Side-chain preferences of a minibinder against a Streptomyces HNH endonuclease family protein

The target is an HNH endonuclease family protein from Streptomyces, possibly a single domain of it. Its binding site is largely helical, with contributions from a strand and several loops.

Target sequence: MTSVVAARAEVLKEEVVVAPVREVGCKLSGGRWYSAYDNQYIDGPAAPGIDHFVPLAEAWDSGASQWSPAERQAYANDLDAARSLIAVSAKTSRSKADQDPTTWLPPFEGYRCQYIADWIVTKIRWQLSIDTTGKSALAEAAAGCANAPVGVPLAR

The starting design is a 66-residue minibinder: EPEVVDLDDDDPRARKKGRRRYRKVERAPPPDPDADPDEYRMLQMAPDGYLYRYDYRDGEWYRYEP

Here is the predicted structure of the unmutated complex.
Amino acid sequence: MTSVVAARAEVLKEEVVVAPVREVGCKLSGGRWYSAYDNQYIDGPAAPGIDHFVPLAEAWDSGASQWSPAERQAYANDLDAARSLIAVSAKTSRSKADQDPTTWLPPFEGYRCQYIADWIVTKIRWQLSIDTTGKSALAEAAAGCANAPVGVPLAR
Amino acid sequence: EPEVVDLDDDDPRARKKGRRRYRKVERAPPPDPDADPDEYRMLQMAPDGYLYRYDYRDGEWYRYEP
Repeated sequence: MTSVVAARAEVLKEEVVVAPVREVGCKLSGGRWYSAYDNQYIDGPAAPGIDHFVPLAEAWDSGASQWSPAERQAYANDLDAARSLIAVSAKTSRSKADQDPTTWLPPFEGYRCQYIADWIVTKIRWQLSIDTTGKSALAEAAAGCANAPVGVPLAR
Repeated sequence: EPEVVDLDDDDPRARKKGRRRYRKVERAPPPDPDADPDEYRMLQMAPDGYLYRYDYRDGEWYRYEP
């Protein structure tokens, strides 16, 4: 089972923009990541937050409460999809917390269409529900977005 | 039987989602005792498959019980 520390290391490795340099004693220094949530570059491997794209509480409220403990852990550590866990600024990860698009969208407006698509893809991948207010918020936010088909690798 | 409580009364991020309910637990598997205090409202997945948060204000662990 992948721990939170191992998942963090894998996400940072997969999403790095400028790789960190190995120092003496296997310590890493430098490195740069891009936070799509607020259009910021983040320097240093300790600086990014690792965000569950659809938050754990939202997944619980959307159907995961009925899953086995092992399935819930698989959700929390889903490294097999590009956007289930992402590296973003710690500030925006904390601001988002466990909110859905009804109450939070990324402050970088250039990412909002992709954020909406990734939200829907994640819900489909895990067969999670979307409540009525969430559907309305997604529809409103998507009104100016291009329609594009997406492939969704199902997890369950 | 432990009382179910609402920990997010003063959190504007939580008010729009309705009340979030939590149960104080006497024993929880704390995933990181050195966790950042600014993340005390962040839920964490435990090995038992339940979601827990640590509340630095009272030093207790709570299980998510919506």

All structures and outcomes described here are computational predictions, and no binding has been measured.

Initially, binder M45, Y50, L51, Y64 and P66 lie against the target helices bearing L56, A57, W60, R72, Q73 and A76. Binder K17 and R20 reach target D100 and D98, respectively. Each mutant is made from the baseline, the best design so far, and compared with it. Substitutions always refer to the binder.

The first mutant combines L43M, G49I and Y50R. Binder L43 rests on target A57, the G49 backbone hydrogen-bonds to target R72, and Y50 lies against target W60. Together the substitutions likely disfavor complex formation strongly. No reliable binding mode emerges. Isoleucine may strain a backbone suited to glycine, or arginine may be a poor replacement for an aromatic ring.

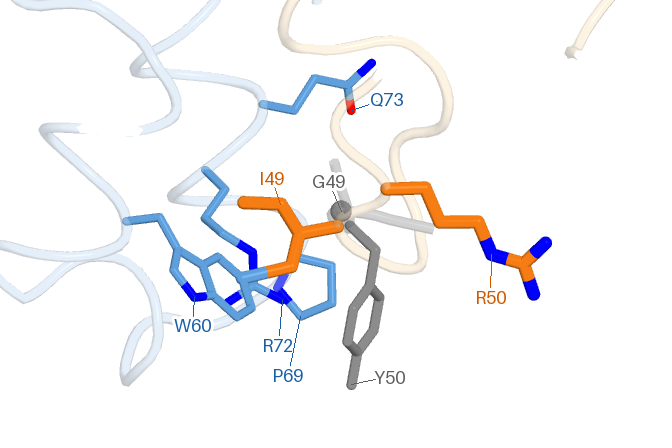
G49I and Y50R near target W60, P69, R72 and Q73, with old side chains gray, new ones orange and target residues blue. Here and below, any dashes link polar atoms that lie close in one sampled model; the description keeps to bonds found in a majority of the models.

R20Y and E39K replace residues that form salt bridges with target D98 and R94, respectively. The pair is worth a look because it hardly moves predicted binding, and the baseline stands. In a shifted pose, Y20 meets target W60 and hydrogen-bonds to D61, while K39 only grazes R94. The tyrosine contacts may compensate for the lost bridges.

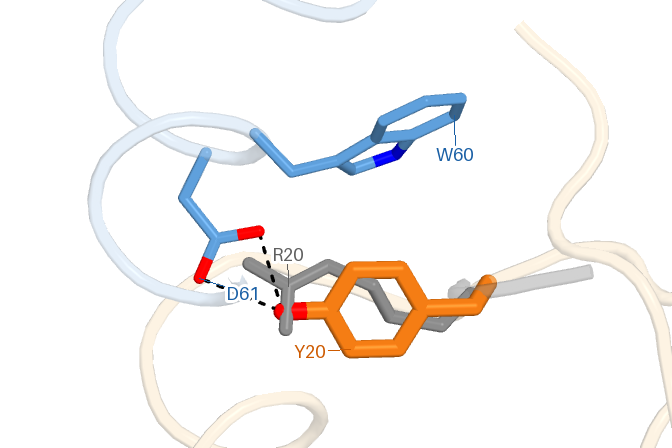
R20Y beside target W60 and D61, with the old binder overlaid on the new pose.

K16R and M42K alter loop residues touching target T103 and A97, respectively. Where both are made, predicted affinity climbs, and this mutant becomes the baseline. R16 forms salt bridges with target D100 and D131 and a hydrogen bond with T102. K42 still touches target A97, but adds a salt bridge to D51 and a hydrogen bond to S93. Lysine seems apt because it offers a long hydrocarbon stem, like methionine, with a charged tip, although either substitution could carry the gain.

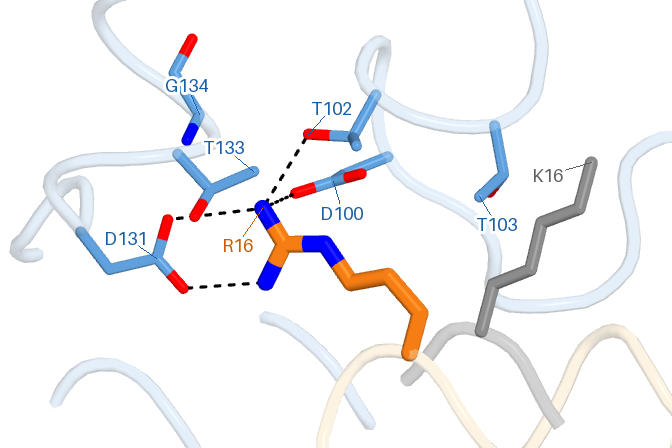
K16R among target D100, T102, T103, D131 and T133.

K42F and Y50Q replace that lysine, engaged with target D51, S93 and A97, and the tyrosine on target W60. Predicted affinity for the target worsens sharply. The binder cannot be placed with confidence, plausibly because phenylalanine cannot pair with an aspartate and glutamine offers the tryptophan no ring.

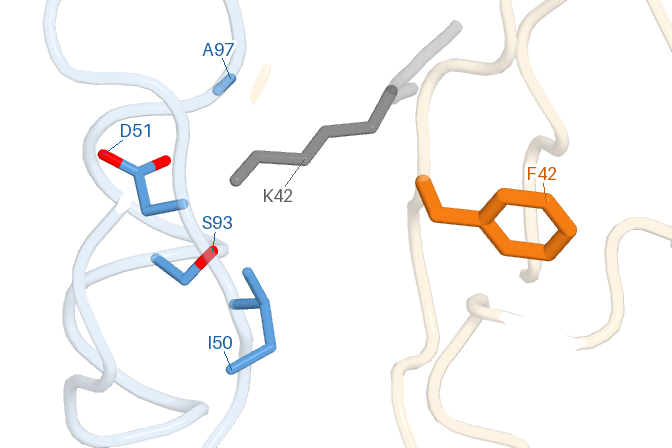
K42F beside target I50, D51, S93 and A97.

The next mutant carries P30L, E39R and L43P. Binder P30 has no lasting contact, E39 pairs with target R94, and L43 rests on target A57. Compared with the baseline, the set produces tighter modelled binding and is carried forward. The pose shifts: R39 meets target V4, P43 brushes target L56, and L30 remains free. Binder R20 and Q44 gain contacts with target E58 and V4, respectively, and the M45 backbone hydrogen-bonds to target Q73. The benefit may come from this reseating, perhaps aided by proline stiffening the loop.

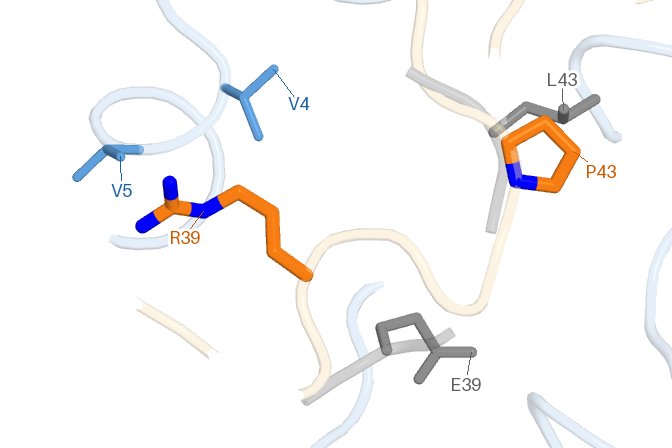
E39R and L43P with target V4 and V5, the old binder overlaid on the new pose.

D8E lengthens an acid lying near the like charge of target D98, while L30I changes a residue without a steady partner. The pair likely leaves complex formation essentially unaffected and is not retained. Neither new residue engages the target. Any relief of repulsion may be offset by the loss of the contacts just gained by binder Q44 and M45.

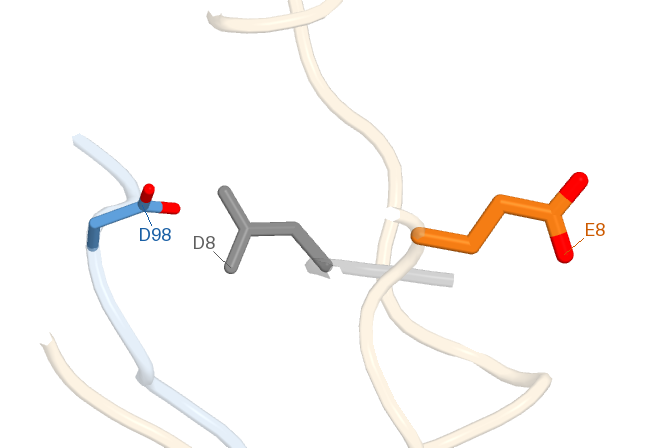
D8E near target D98.

M45L and L51G alter two strands, where M45 lies across target R72, Q73 and A76, and L51 covers target L56 and A57. This mutant is notable because it greatly impairs predicted binding. No dependable pose is found. Glycine removes a hydrophobic side chain and tends to destabilize strands, but the leucine at 45 may also contribute.

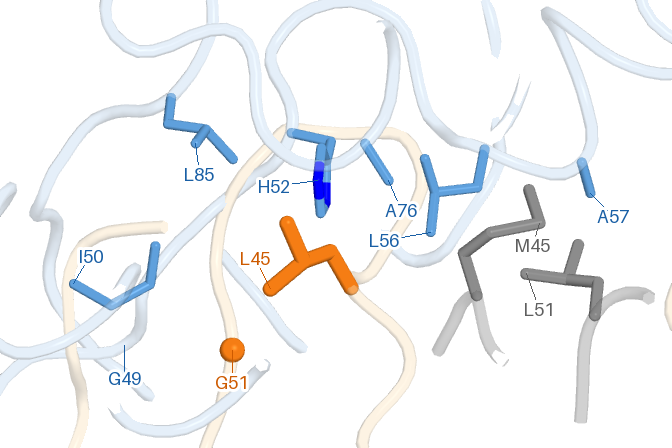
M45L and L51G overlaid on the earlier pose, near target I50, L56, A57 and A76.

D48L replaces a loop residue that grazes target P69, and P66I replaces the terminal proline on target W60. With both made, expected affinity falls steeply. The complex is too uncertain to assign contacts. Aspartate may support the turn between binder strands, and proline may fit the tryptophan's face better than branched isoleucine.

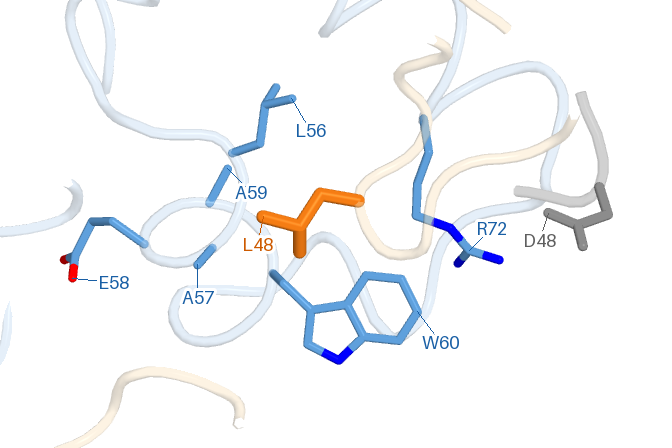
D48L overlaid on the earlier pose, with target L56, A57, W60 and R72.

K17H, K42N and P66V come together. K17 pairs with target D100 and D131, K42 engages target D51, S93 and A97, and P66 touches target W60. Modelled affinity worsens. H17 only skims target E58 and D100, N42 keeps just the A97 contact, and V66 still rests on W60. The lost salt bridges are a likely cause, since both lysine replacements are shorter and largely uncharged.

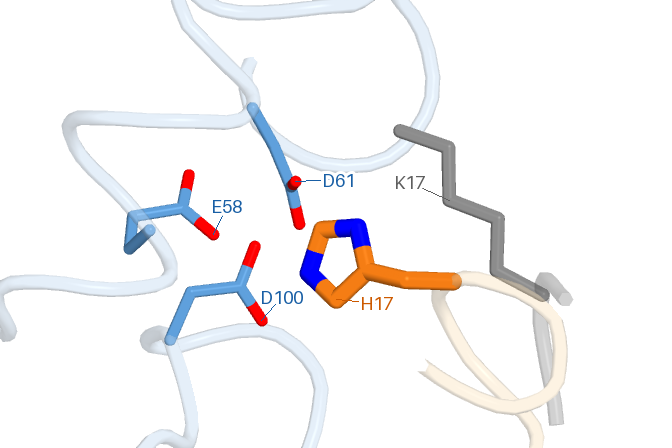
K17H near target E58, D61 and D100, with the old binder overlaid on the new pose.

L51Q and P66M change the leucine on target L56 and A57 and the proline on target W60. Relative to the baseline, they produce much looser predicted binding. No credible arrangement is obtained. A polar amide probably suits this hydrophobic surface poorly, though its effect cannot be separated from that of losing the proline.

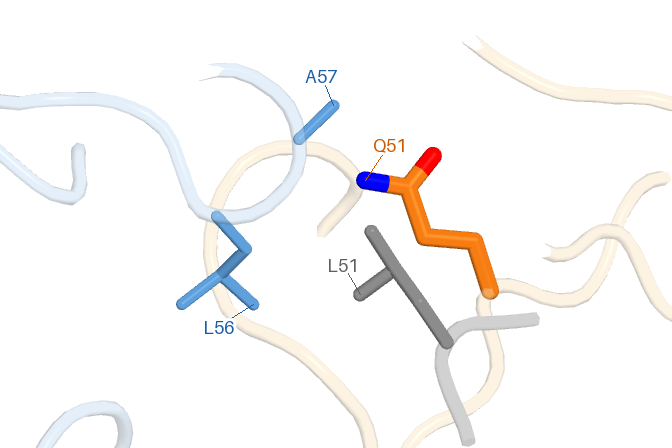
L51Q overlaid on the earlier pose, beside target L56 and A57.

V4L and R27E affect binder loop residues with no steady hold on the target. They likely favor complex formation, and both enter the baseline. Neither new residue makes a lasting contact, and the contacts that binder R20, Q44 and M45 gained earlier disappear. The interface does not explain this improvement.

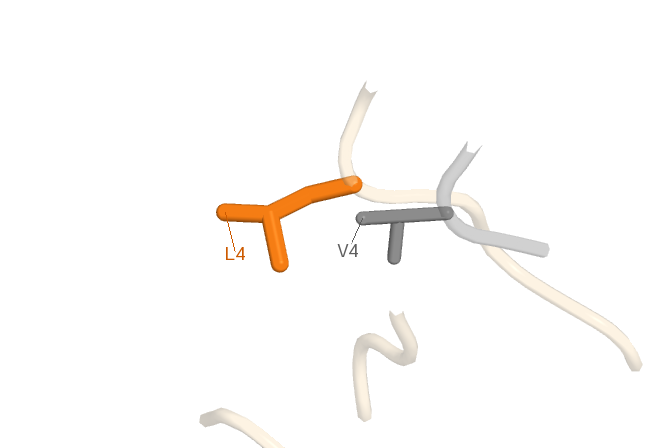
V4L in the binder, with no target residue close enough to draw.

R16I and D38G remove an arginine that now only brushes target T103 and an aspartate paired with target R94. The combination merits attention because it impairs computed binding. Neither replacement holds the target, although binder R20 gains contact with target E58, and binder L51 with target A57. The missing salt bridge and a more flexible loop are plausible costs.

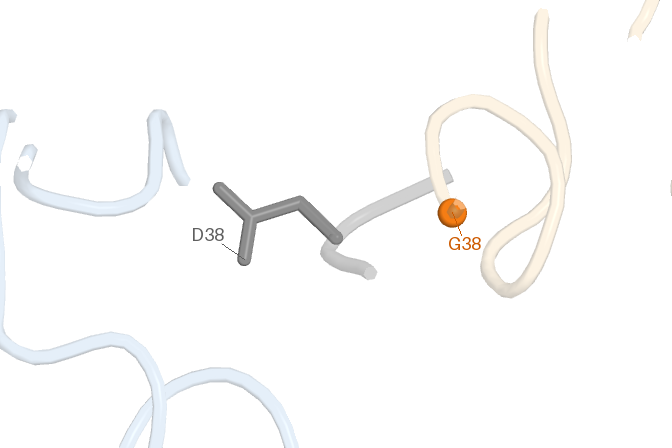
D38G with the old binder overlaid on the new pose and no target residue close enough to draw.

A46T and Y64N both fall in strands. The A46 backbone hydrogen-bonds to target Q73, while Y64 lies against target A57, W60 and D61 and hydrogen-bonds to the last. Where these substitutions are made, predicted affinity drops. The pose shifts, T46 preserves the backbone bond, and N64 touches only W60. Asparagine is probably too short to reproduce tyrosine's combination of broad packing and a distant hydroxyl.

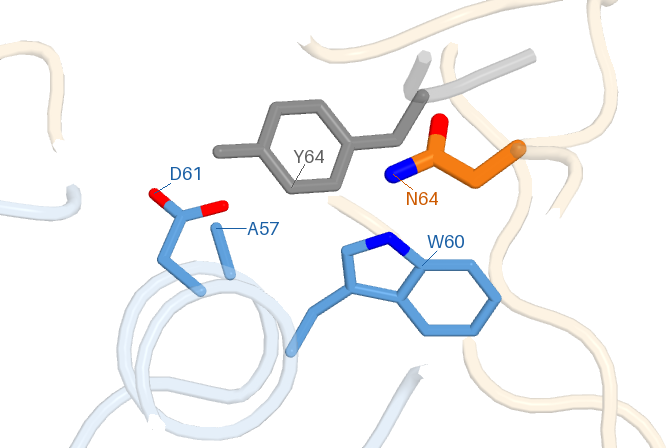
Y64N beside target A57, W60 and D61.

D11L and K24R change a loop and a strand residue, neither in stable contact with the target. Predicted affinity improves, and the baseline takes both. The new residues also lack steady partners, but binder D38 now forms a salt bridge with target R8, rests on target G49 and hydrogen-bonds to the backbone of target I50. The gain may therefore be indirect, by a route the contacts do not reveal.

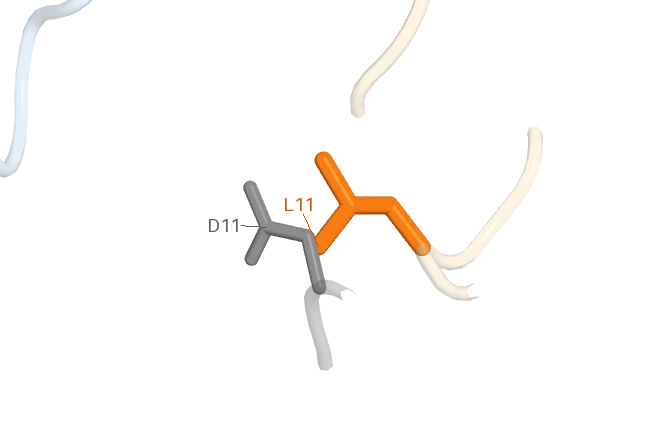
D11L, with no target residue close enough to draw.

P37H replaces a proline resting on target A90, and Q44W a glutamine just reaching target L56. Against the baseline, they produce looser modelled binding. H37 loses A90, and W44 merely skims target V4 and L56. The binder shifts, bringing its D8, D10 and L11 to target R94 while its D38 leaves target G49 and I50. Proline may help position the neighboring aspartate.

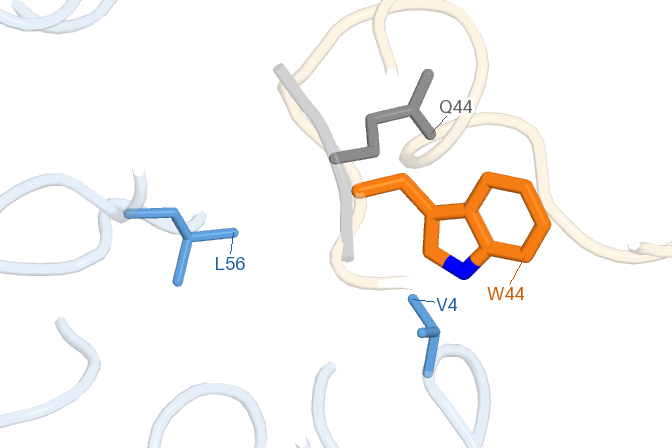
Q44W near target V4 and L56.

K42L, P47N and Y50D alter the lysine at target D51, S93 and A97, a proline whose backbone bonds to target Q73, and the tyrosine on target W60. They likely disfavor complex formation by a wide margin. L42 retains only A97, N47 touches target M1, and D50 scarcely reaches W60. Binder D38 also loses its hold around target R8 and I50. Giving up both charge pairing and aromatic packing probably accounts for the decline.

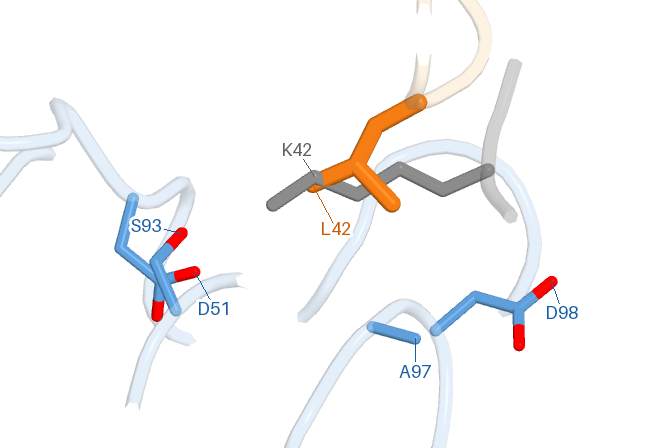
K42L beside target D51, S93, A97 and D98.

M45D and P66E put acids in place of the methionine on target R72, Q73 and A76 and the proline on target W60. The pair is instructive because it severely impairs predicted binding. The binder adopts a different pose, with D45 grazing target V4 and L56, and E66 touching target S65 and hydrogen-bonding to Q66. The original site presumably disfavors carboxylates, which are costly to strip of water.

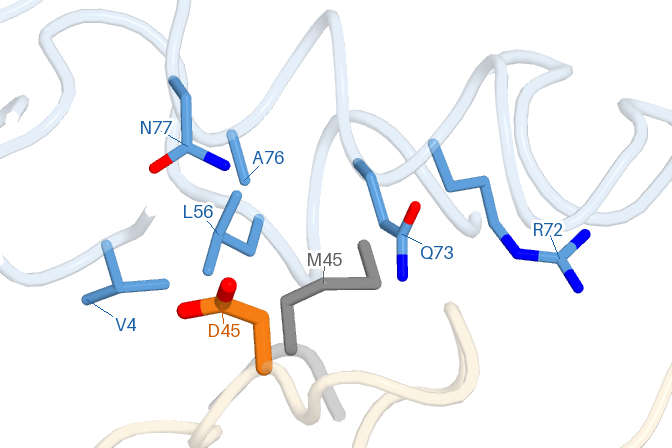
M45D with target V4, L56, R72, Q73 and A76.

K17T and R20F remove two positive charges. K17 pairs with target D100 and D131, and R20 by now bridges target E58, D61 and D98. With both substitutions, expected affinity plunges. Neither new residue keeps a steady contact, the pose shifts, and binder D38 loses target R8, G49 and I50. Charge complementarity appears important here. The earlier tolerance of R20Y may reflect its hydroxyl bond to D61, the retained K17, or an arginine that then had less to lose.

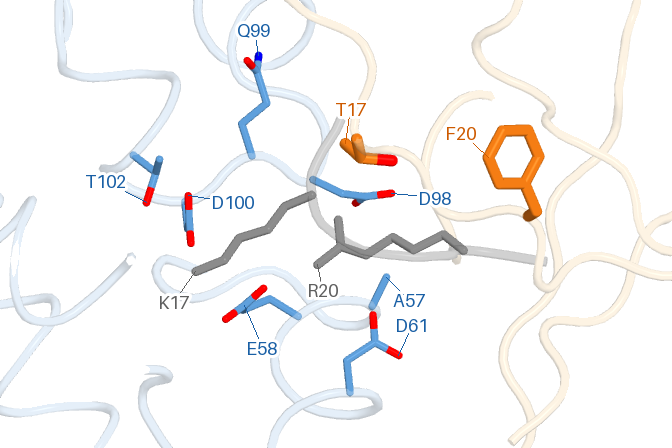
R20F and K17T near target A57, E58, D61, D98 and D100.

Y40M and M45L change the tyrosine against target R94 and the methionine across target R72, Q73 and A76. Computed affinity worsens greatly. M40 has no steady partner, and binder D38 again loses target R8, G49 and I50, whereas L45 keeps methionine's partners and adds target W60. This suggests that the tyrosine supports its loop, but M45L is never tested alone and both mutants containing it fare badly.

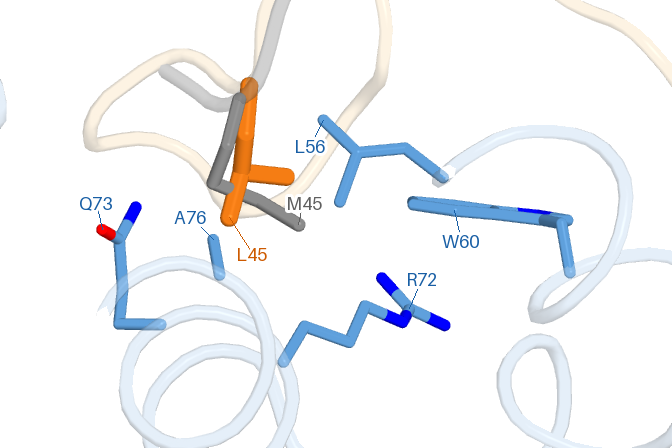
M45L among target L56, W60, R72, Q73 and A76.

The best design overall is the baseline established by D11L and K24R. It carries V4L, D11L, K16R, K24R, R27E, P30L, E39R, M42K and L43P, and is predicted to bind far better than the starting design, with a confidently modelled interface.

Final sequence: EPELVDLDDDLPRARRKGRRRYRRVEEAPLPDPDADPDRYRKPQMAPDGYLYRYDYRDGEWYRYEP

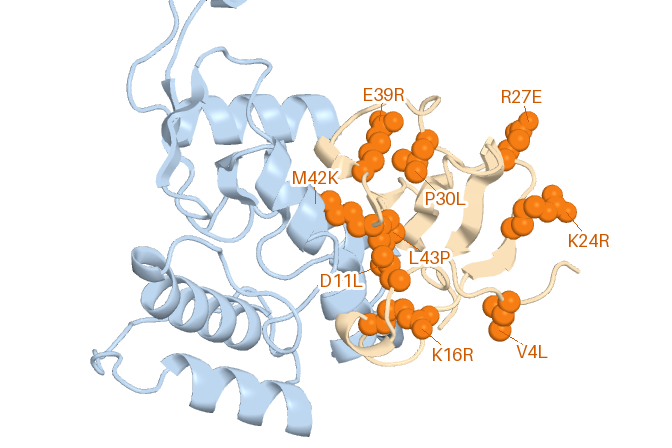
The final complex, with the target pale blue, the binder pale orange and side chains that differ from the start as orange spheres.

The predictions favor a binder that covers the target's helical surface with aromatic and nonpolar groups: tyrosines at 50 and 64 and proline at 66 around target W60, leucine at 51 on target L56 and W60, proline at 43 on target A57, and methionine at 45 across target R72, Q73 and A76. The backbones of binder P47 and G49 add hydrogen bonds to target Q73 and R72. Beside this patch, the predictions favor long cationic side chains facing the target's acids, namely K17 at D100 and D131, R20 at E58, D61 and D98, and K42 at D51. They also favor a binder loop that presents P37 to target A90, D38 to target R8 and the I50 backbone, and Y40 to target R94.

Because every mutant combines substitutions, these individual preferences remain inferences, and some gains arise from positions without direct contacts. On balance, the predictions argue against placing small, polar or charged replacements in the hydrophobic patch, neutralizing the binder's paired basic residues, or stripping its 37 to 40 loop of the proline, aspartate and aromatic ring.